The target is a DNA-binding protein from Bacillales.

Target sequence: MHKNLRAEMARNGVTMENVSKLLGVRLATVSDKVNGKYRFYYDEAHTIKHHFFPECSIEYLFATEKVQSEEVERNVATAQS

Starting binder: SLTVIIIVDDNTATVVLRGPNATAVIFVTEEQSERIIEEAKELGELVSVFEFPNLRIYIFRLTDENGETYLLPISARPEGDRVRMFFYLRRQ

Folding the sequences together gives this model.
């Protein structure tokens, strides 16, 4: 599951249908991808990021639990300076 | 293959692109942004428009000489007295 993507979609009022039409894929497929059942292709992730969430990084939006944990630890270290 | 182009005026704009995954970003006036969308309507079919408080996205479908289809989402995001327009050409 892409928790950050879902959170930003909810925060910004971006629906699964908006993503479906943006990517040109079926709504059910978008739902499965957002919930982590299938991965987004890189071009799909780039389109979503650049159109809906230009201030968010792809790494943040499409982070898995493992990748997100590493970024949090690095950010905490930076804040100590 | 594709390309696109556009151009516009009242002191420029342009764009261009080329093939799948090509992107472009420009900062234009509100009037230029509206003309860019009108030019895009002559290049392809407008199939969807999303409106958000500070963002509008126009999705065009284009067809090349071989009958292959593409999506060209164009987002327009107001930034001060300009509009940030982002283009991302995708193979359908």
């Amino acid at each position: 599951m892409h928790k950050n993507l879902r959170a930003e979609m909810a925060r910004n009022g971006v629906t699964m249908e908006n993503v479906s039409k943006l990517l040109g894929v079926r709504l059910a497929t978008v739902s499965d991808k957002v919930n982590g059942k299938y991965r987004f292709y890189y071009d799909e992730a780039h389109t979503i990021k650049h159109h809906f969430f230009p201030e968010c990084s792809i790494e943040y939006l499409f982070a898995t639990e493992k990748v997100q944990s590493e970024e949090v630890e690095r950010n905490v270290a930076t804040a100590q300076s | 293959s594709l390309t696109v182009i556009i151009i516009v005026d009242d002191n420029t704009a342009t764009v261009v692109l080329r093939g799948p995954n090509a992107t472009a970003v420009i900062f234009v006036t509100e009037e230029q942004s509206e003309r860019i969308i009108e030019e895009a309507k002559e290049l392809g079919e407008l199939v969807s428009v999303f409106e958000f408080p500070n963002l509008r996205i126009y999705i065009f479908r284009l067809t090349d000489e071989n009958g292959e289809t593409y999506l060209l989402p164009i987002s327009a995001r107001p930034e001060g007295d300009r509009v940030r327009m982002f283009f991302y050409l995708r193979r359908q």

All structures and binding effects described here are predicted by computation, not measured in a laboratory.

## Mutant 1

Problem: Binder F50, on strand 2, rests against target N18, K21 and F52. What does F50M do?

Solution: It outperforms the starting design in silico and becomes the incumbent. M50 keeps target N18 and F52 and trades K21 for L22. A flexible, nonpolar chain may fit this patch better than a rigid ring.

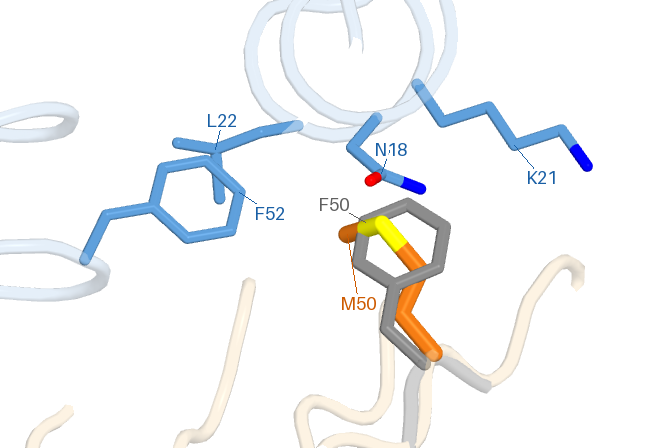
F50M beside target N18, K21, L22 and F52, with the old side chain gray, the new one orange and target residues blue. Here and below, any dashes link polar atoms that lie close in one sampled model; the description keeps to bonds found in a majority of the models.

## Mutant 2

Problem: Binder F52 lies against target V14, N18 and F52, while binder I74 only grazes target H51. How does F52M/I74M fare?

Solution: The pair is predicted to be deleterious. M52 loses target N18, and M74 remains peripheral. Losing the ring's broad surface is the likelier cause, though neither swap is tested alone.

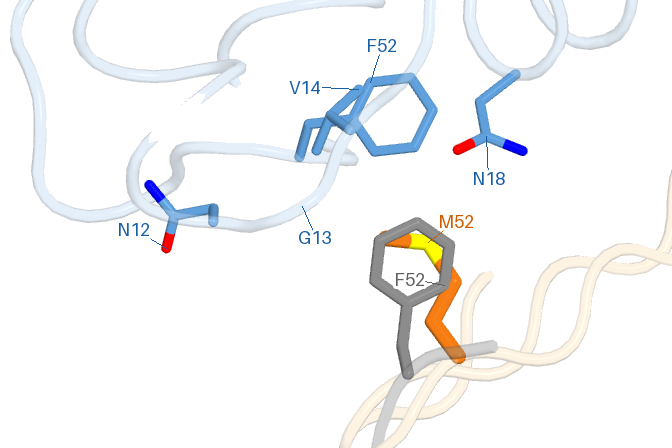
Binder F52M with target N12, G13, V14, N18 and F52.

## Mutant 3

Problem: Neither binder E31, in helix 1, nor E79, on strand 4, has a steady target contact. Does E31S/E79R matter?

Solution: The predicted effect is neutral, so the incumbent stays. S31 makes no lasting contact, while R79 forms a salt bridge with target E55.

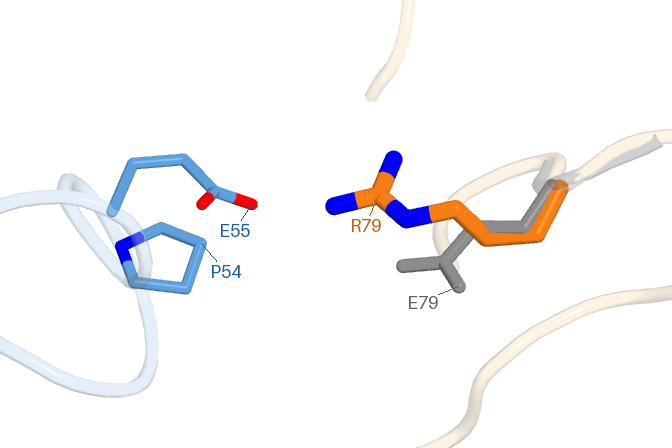
E79R near target P54 and E55, with the old binder laid onto the new pose.

## Mutant 4

Problem: What happens with E79R alone, replacing a binder glutamate that has no stable target partner?

Solution: It too is neutral in silico and is not kept. The bridge to target E55 returns, and binder Y88 gains a hydrogen bond to target H46. Salt bridges at an interface's edge often add little, since water competes for the charges.

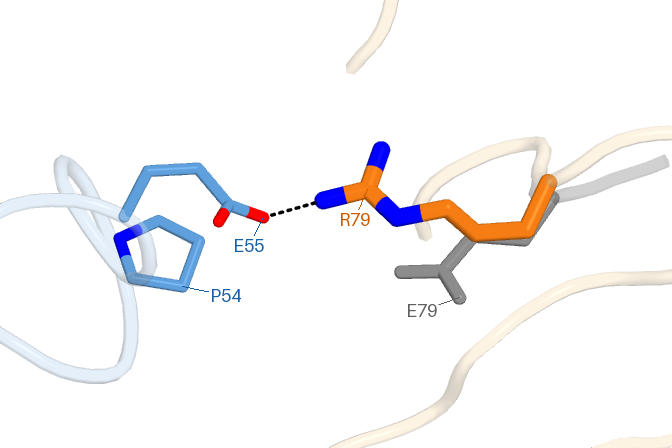
E79R with target P54 and E55.

## Mutant 5

Problem: Binder I7 sits in a loop without steady target contact, and Y88, on strand 5, leans on target D43, H46 and T47. What does I7E/Y88E do?

Solution: It outperforms the incumbent by a wide margin in silico and replaces it. E88 hydrogen-bonds to target T47 and H51, while binder R90 gains a hydrogen bond to T47 and lets go of L23. E7 makes no steady contact, so the polar pairing at 88 probably drives the gain.

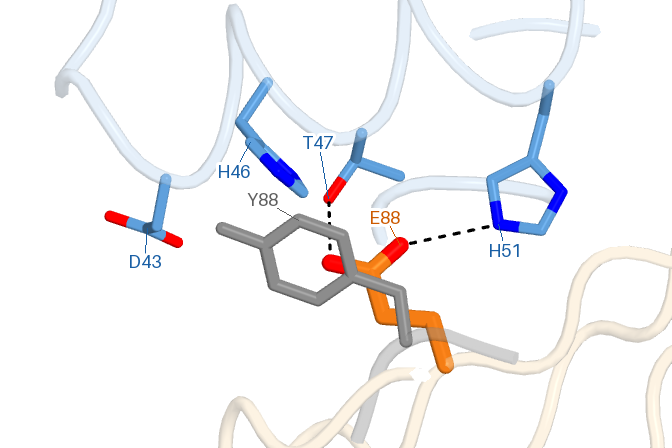
Y88E among target D43, H46, T47 and H51.

## Mutant 6

Problem: Binder M50 touches target N18 and F52, and binder S75 hydrogen-bonds to target H51. How does M50R/S75K compare?

Solution: It is predicted to be severely deleterious. No reliable pose emerges, so there are no contacts to read. Lysine may be too long for the serine's place, or arginine may be repelled by target K21.

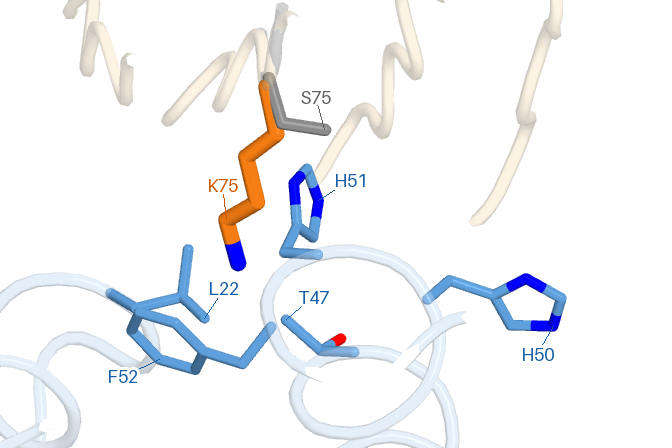
S75K, laid onto the earlier design's pose, with target L22, T47, H50, H51 and F52.

## Mutant 7

Problem: Binder F86, on strand 5, sits against target H50 and H51. What follows from F86W?

Solution: The mutant underperforms in silico. W86 retains these histidines and also reaches target H46, so the contacts alone do not explain the loss. The larger ring may fit awkwardly.

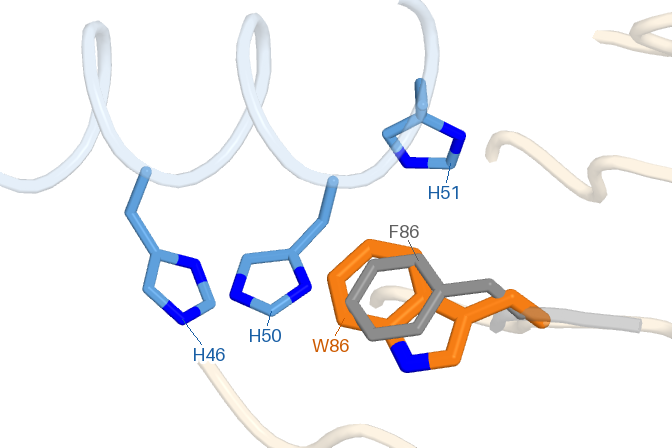
F86W with target H46, H50 and H51.

## Mutant 8

Problem: Binder A22, on strand 1, has no steady target contact, and L71, on strand 4, just brushes target G24. What does A22S/L71S do?

Solution: The pair is predicted to be beneficial and joins the incumbent. Neither serine holds the target, but binder M50 regains target L22, and binder R90 regains L23 and its backbone hydrogen bond. The benefit seems indirect and cannot be assigned to either swap.

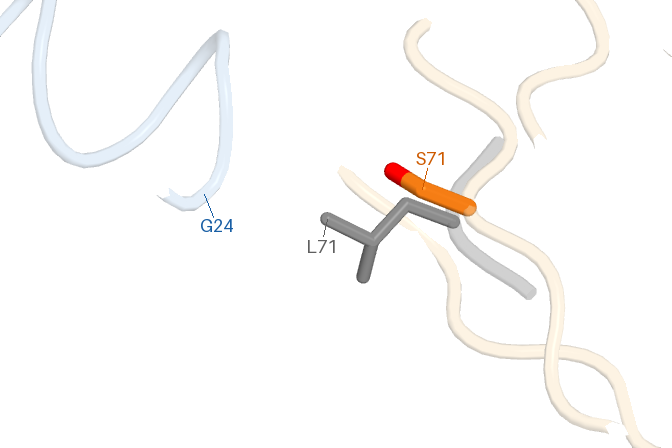
L71S near target G24.

## Mutant 9

Problem: Binder F86 still covers target H50 and H51. How does F86V fare?

Solution: The prediction is deleterious. V86 keeps H51 but loses H50, and binder E79 ends up near the like-charged target E55. With tryptophan also underperforming, phenylalanine appears well sized for this site.

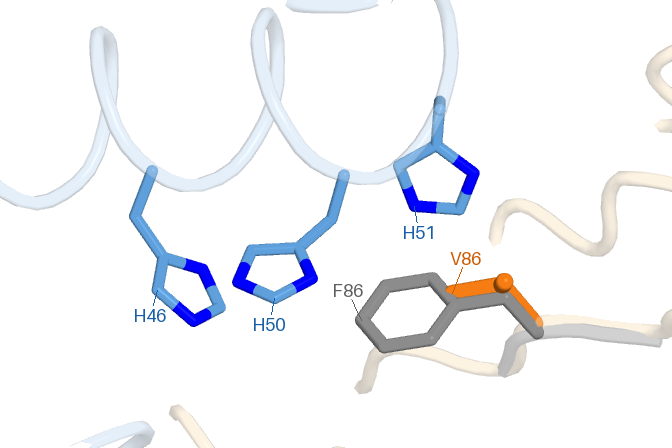
F86V with target H46, H50 and H51.

## Mutant 10

Problem: Binder L55 touches target F52, and binder E88 hydrogen-bonds to target T47 and H51. What is the effect of L55M/E88I?

Solution: It underperforms badly in silico. M55 adds target H51, but I88 can only rest against its partners. Binder M50 also loses target F52, and binder R77 its hydrogen bond to the H51 backbone. The missing polar group at 88 is the main suspect.

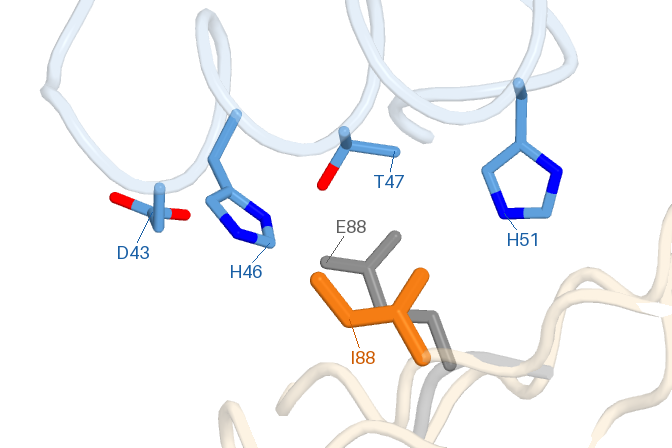
E88I with target D43, H46, T47 and H51.

## Mutant 11

Problem: Binder E31 has no steady target partner, whereas E88 bonds to target T47 and H51. What does E31N/E88Y do?

Solution: A strongly deleterious effect is predicted. N31 stays out of contact, and Y88 lies against target H46 and T47 without the glutamate's hydrogen bonds. This mirrors mutant 5 and again points to position 88.

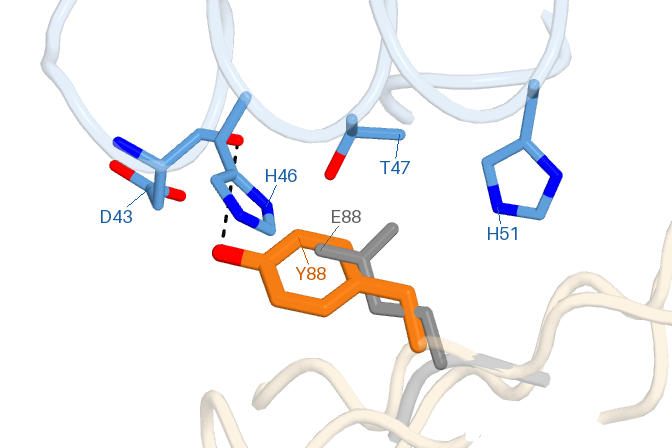
E88Y with target D43, H46, T47 and H51.

## Mutant 12

Problem: Binder I57, on strand 3, contacts target F52. Does I57L change anything?

Solution: The swap is neutral in silico and is not adopted. L57 adds target H51 and binder I59 picks up L22, while binder M50 loses target F52. Either nonpolar isomer seems to serve.

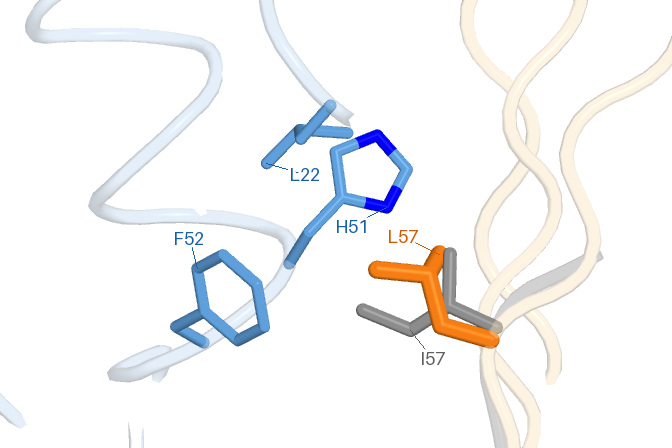
I57L with target L22, H51 and F52.

## Mutant 13

Problem: Binder E88 bonds to target T47 and H51. Binder R90 forms a salt bridge with target D43 and hydrogen-bonds to T47 and the L23 backbone. How does E88N/R90K fare?

Solution: It is predicted to be neutral, leaving the incumbent in place. N88 preserves the hydrogen bonds, suggesting that they matter more than charge. K90 only skims target L23 and T47, but a new bond from binder R84 to the target H50 backbone may compensate.

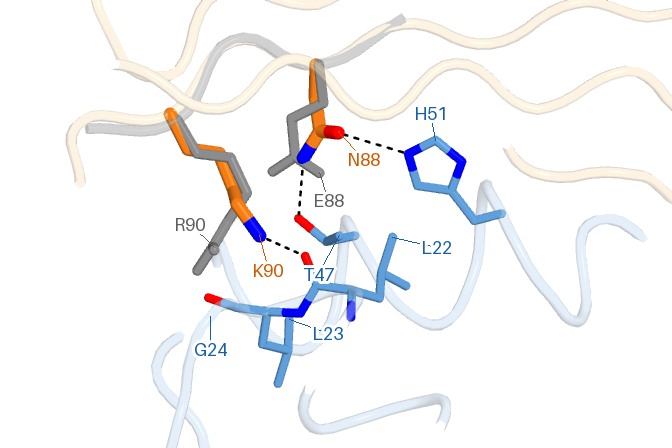
E88N/R90K with target L22, L23, G24, T47 and H51, the old binder laid onto the new pose.

## Mutant 14

Problem: Binder S75 hydrogen-bonds to target H51, and binder F86 meets target H50 and H51. What does S75F/F86L do?

Solution: It underperforms heavily in silico, with no dependable pose. As in mutant 6, a bulky residue at 75 may crowd H51, though losing the ring at 86 could contribute.

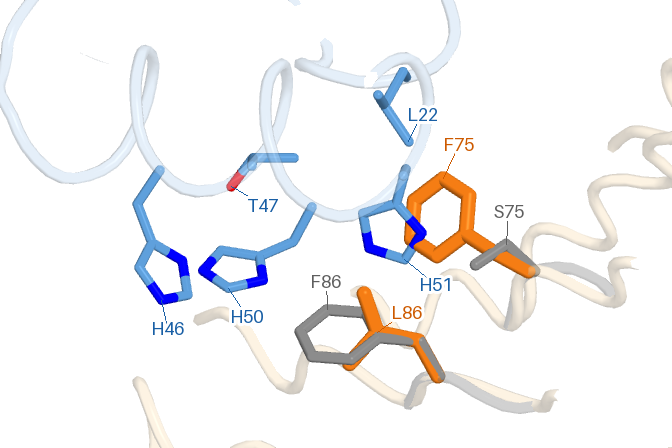
S75F/F86L, laid onto the earlier design's pose, with target L22, H46, T47, H50 and H51.

## Mutant 15

Problem: Binder M50 touches target N18, L22 and F52, and binder F52 touches target G13, V14, N18 and F52. How does M50E/F52Y compare?

Solution: The pair is predicted to be highly deleterious. The pose shifts, with E50 forming a salt bridge to target K21 and Y52 a hydrogen bond to N18. These links apparently cannot repay the lost packing on target G13, V14 and L22.

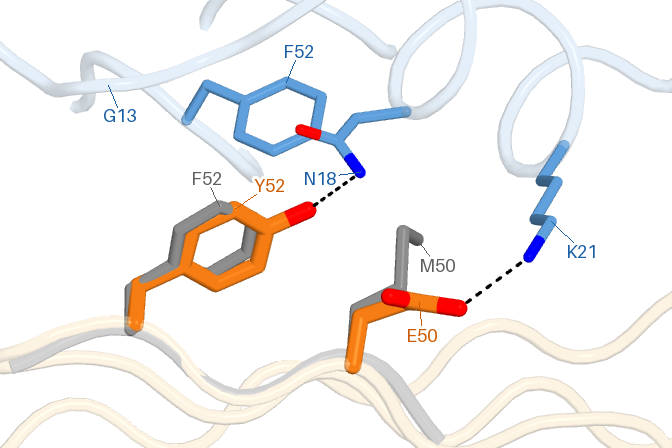
M50E/F52Y with target G13, N18, K21 and F52, the old binder laid onto the new pose.

## Mutant 16

Problem: Binder R84 lightly touches target H50 and P54, while R90 engages target L23, D43 and T47. What comes of R84K/R90L?

Solution: It greatly underperforms in silico and yields no trustworthy pose. Since K90 is tolerated in mutant 13, position 90 may need a positive or polar group near target D43, although R84K could share the blame.

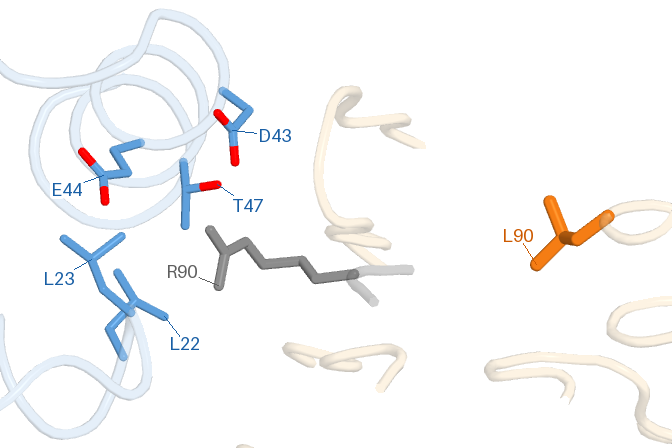
R90L, laid onto the earlier design's pose, with target L22, L23, D43, E44 and T47.

## Mutant 17

Problem: Binder I74, on strand 4, makes only glancing contact with target H51. What does I74V do?

Solution: The prediction is neutral, and the incumbent stands. V74 is equally marginal, so the missing methyl group probably contributes little.

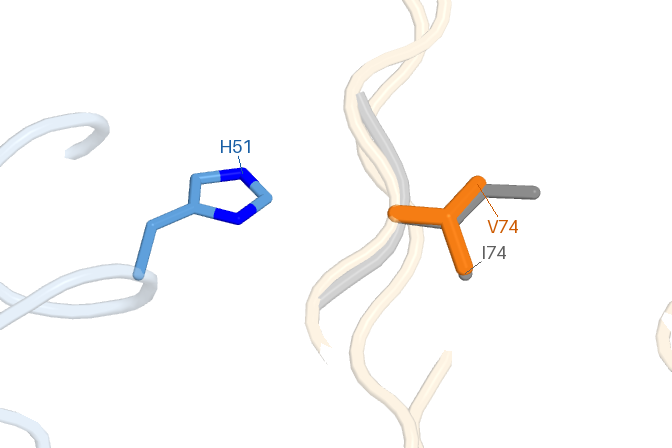
I74V near target H51, the old binder laid onto the new pose.

## Mutant 18

Problem: Binder F86 rests on target H50 and H51, and binder E88 bonds to target T47 and H51. How does F86Q/E88F fare?

Solution: It is predicted to be very deleterious. Q86 still meets the histidines, but F88 lies on target D43 and T47 without hydrogen bonding, and binder R90 loses T47. New contacts with target N75, V76 and T78 evidently do not compensate. Either swap could be costly.

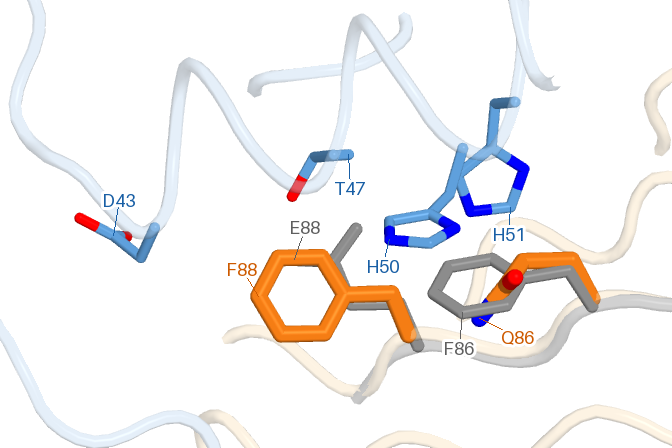
F86Q/E88F with target D43, T47, H50 and H51, the old binder laid onto the new pose.

## What the predictions favor

The best design carries I7E/A22S/F50M/L71S/Y88E and far outperforms the start in silico, with a confidently modelled interface.

Final binder: SLTVIIEVDDNTATVVLRGPNSTAVIFVTEEQSERIIEEAKELGELVSVMEFPNLRIYIFRLTDENGETYSLPISARPEGDRVRMFFELRRQ

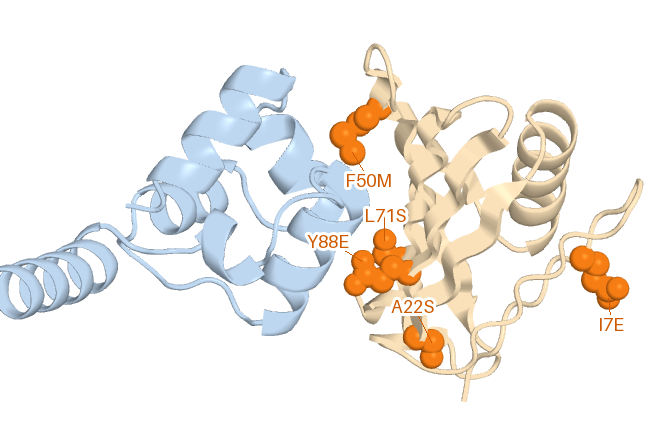
The final complex, target pale blue and binder pale orange, with side chains that differ from the start as orange spheres.

Against target V14, N18, L22 and F52, the predictions favor nonpolar binder side chains: methionine at 50, phenylalanine at 52, and isoleucine or leucine at 57. Around target T47, H50 and H51, they favor a small serine at binder 75, phenylalanine at 86 and a compact hydrogen-bonding residue at 88, either glutamate or, alongside K90, asparagine. Binder 90 appears to suit a positive residue near target D43, while R77 bonds to the target backbone at H51 and F52.

The predictions disfavor tryptophan or valine at binder 86. Judging from paired swaps, they also argue against charge at 50, bulk at 75, aromatic or aliphatic residues at 88, and leucine at 90. An added salt bridge to target E55 brings no predicted gain.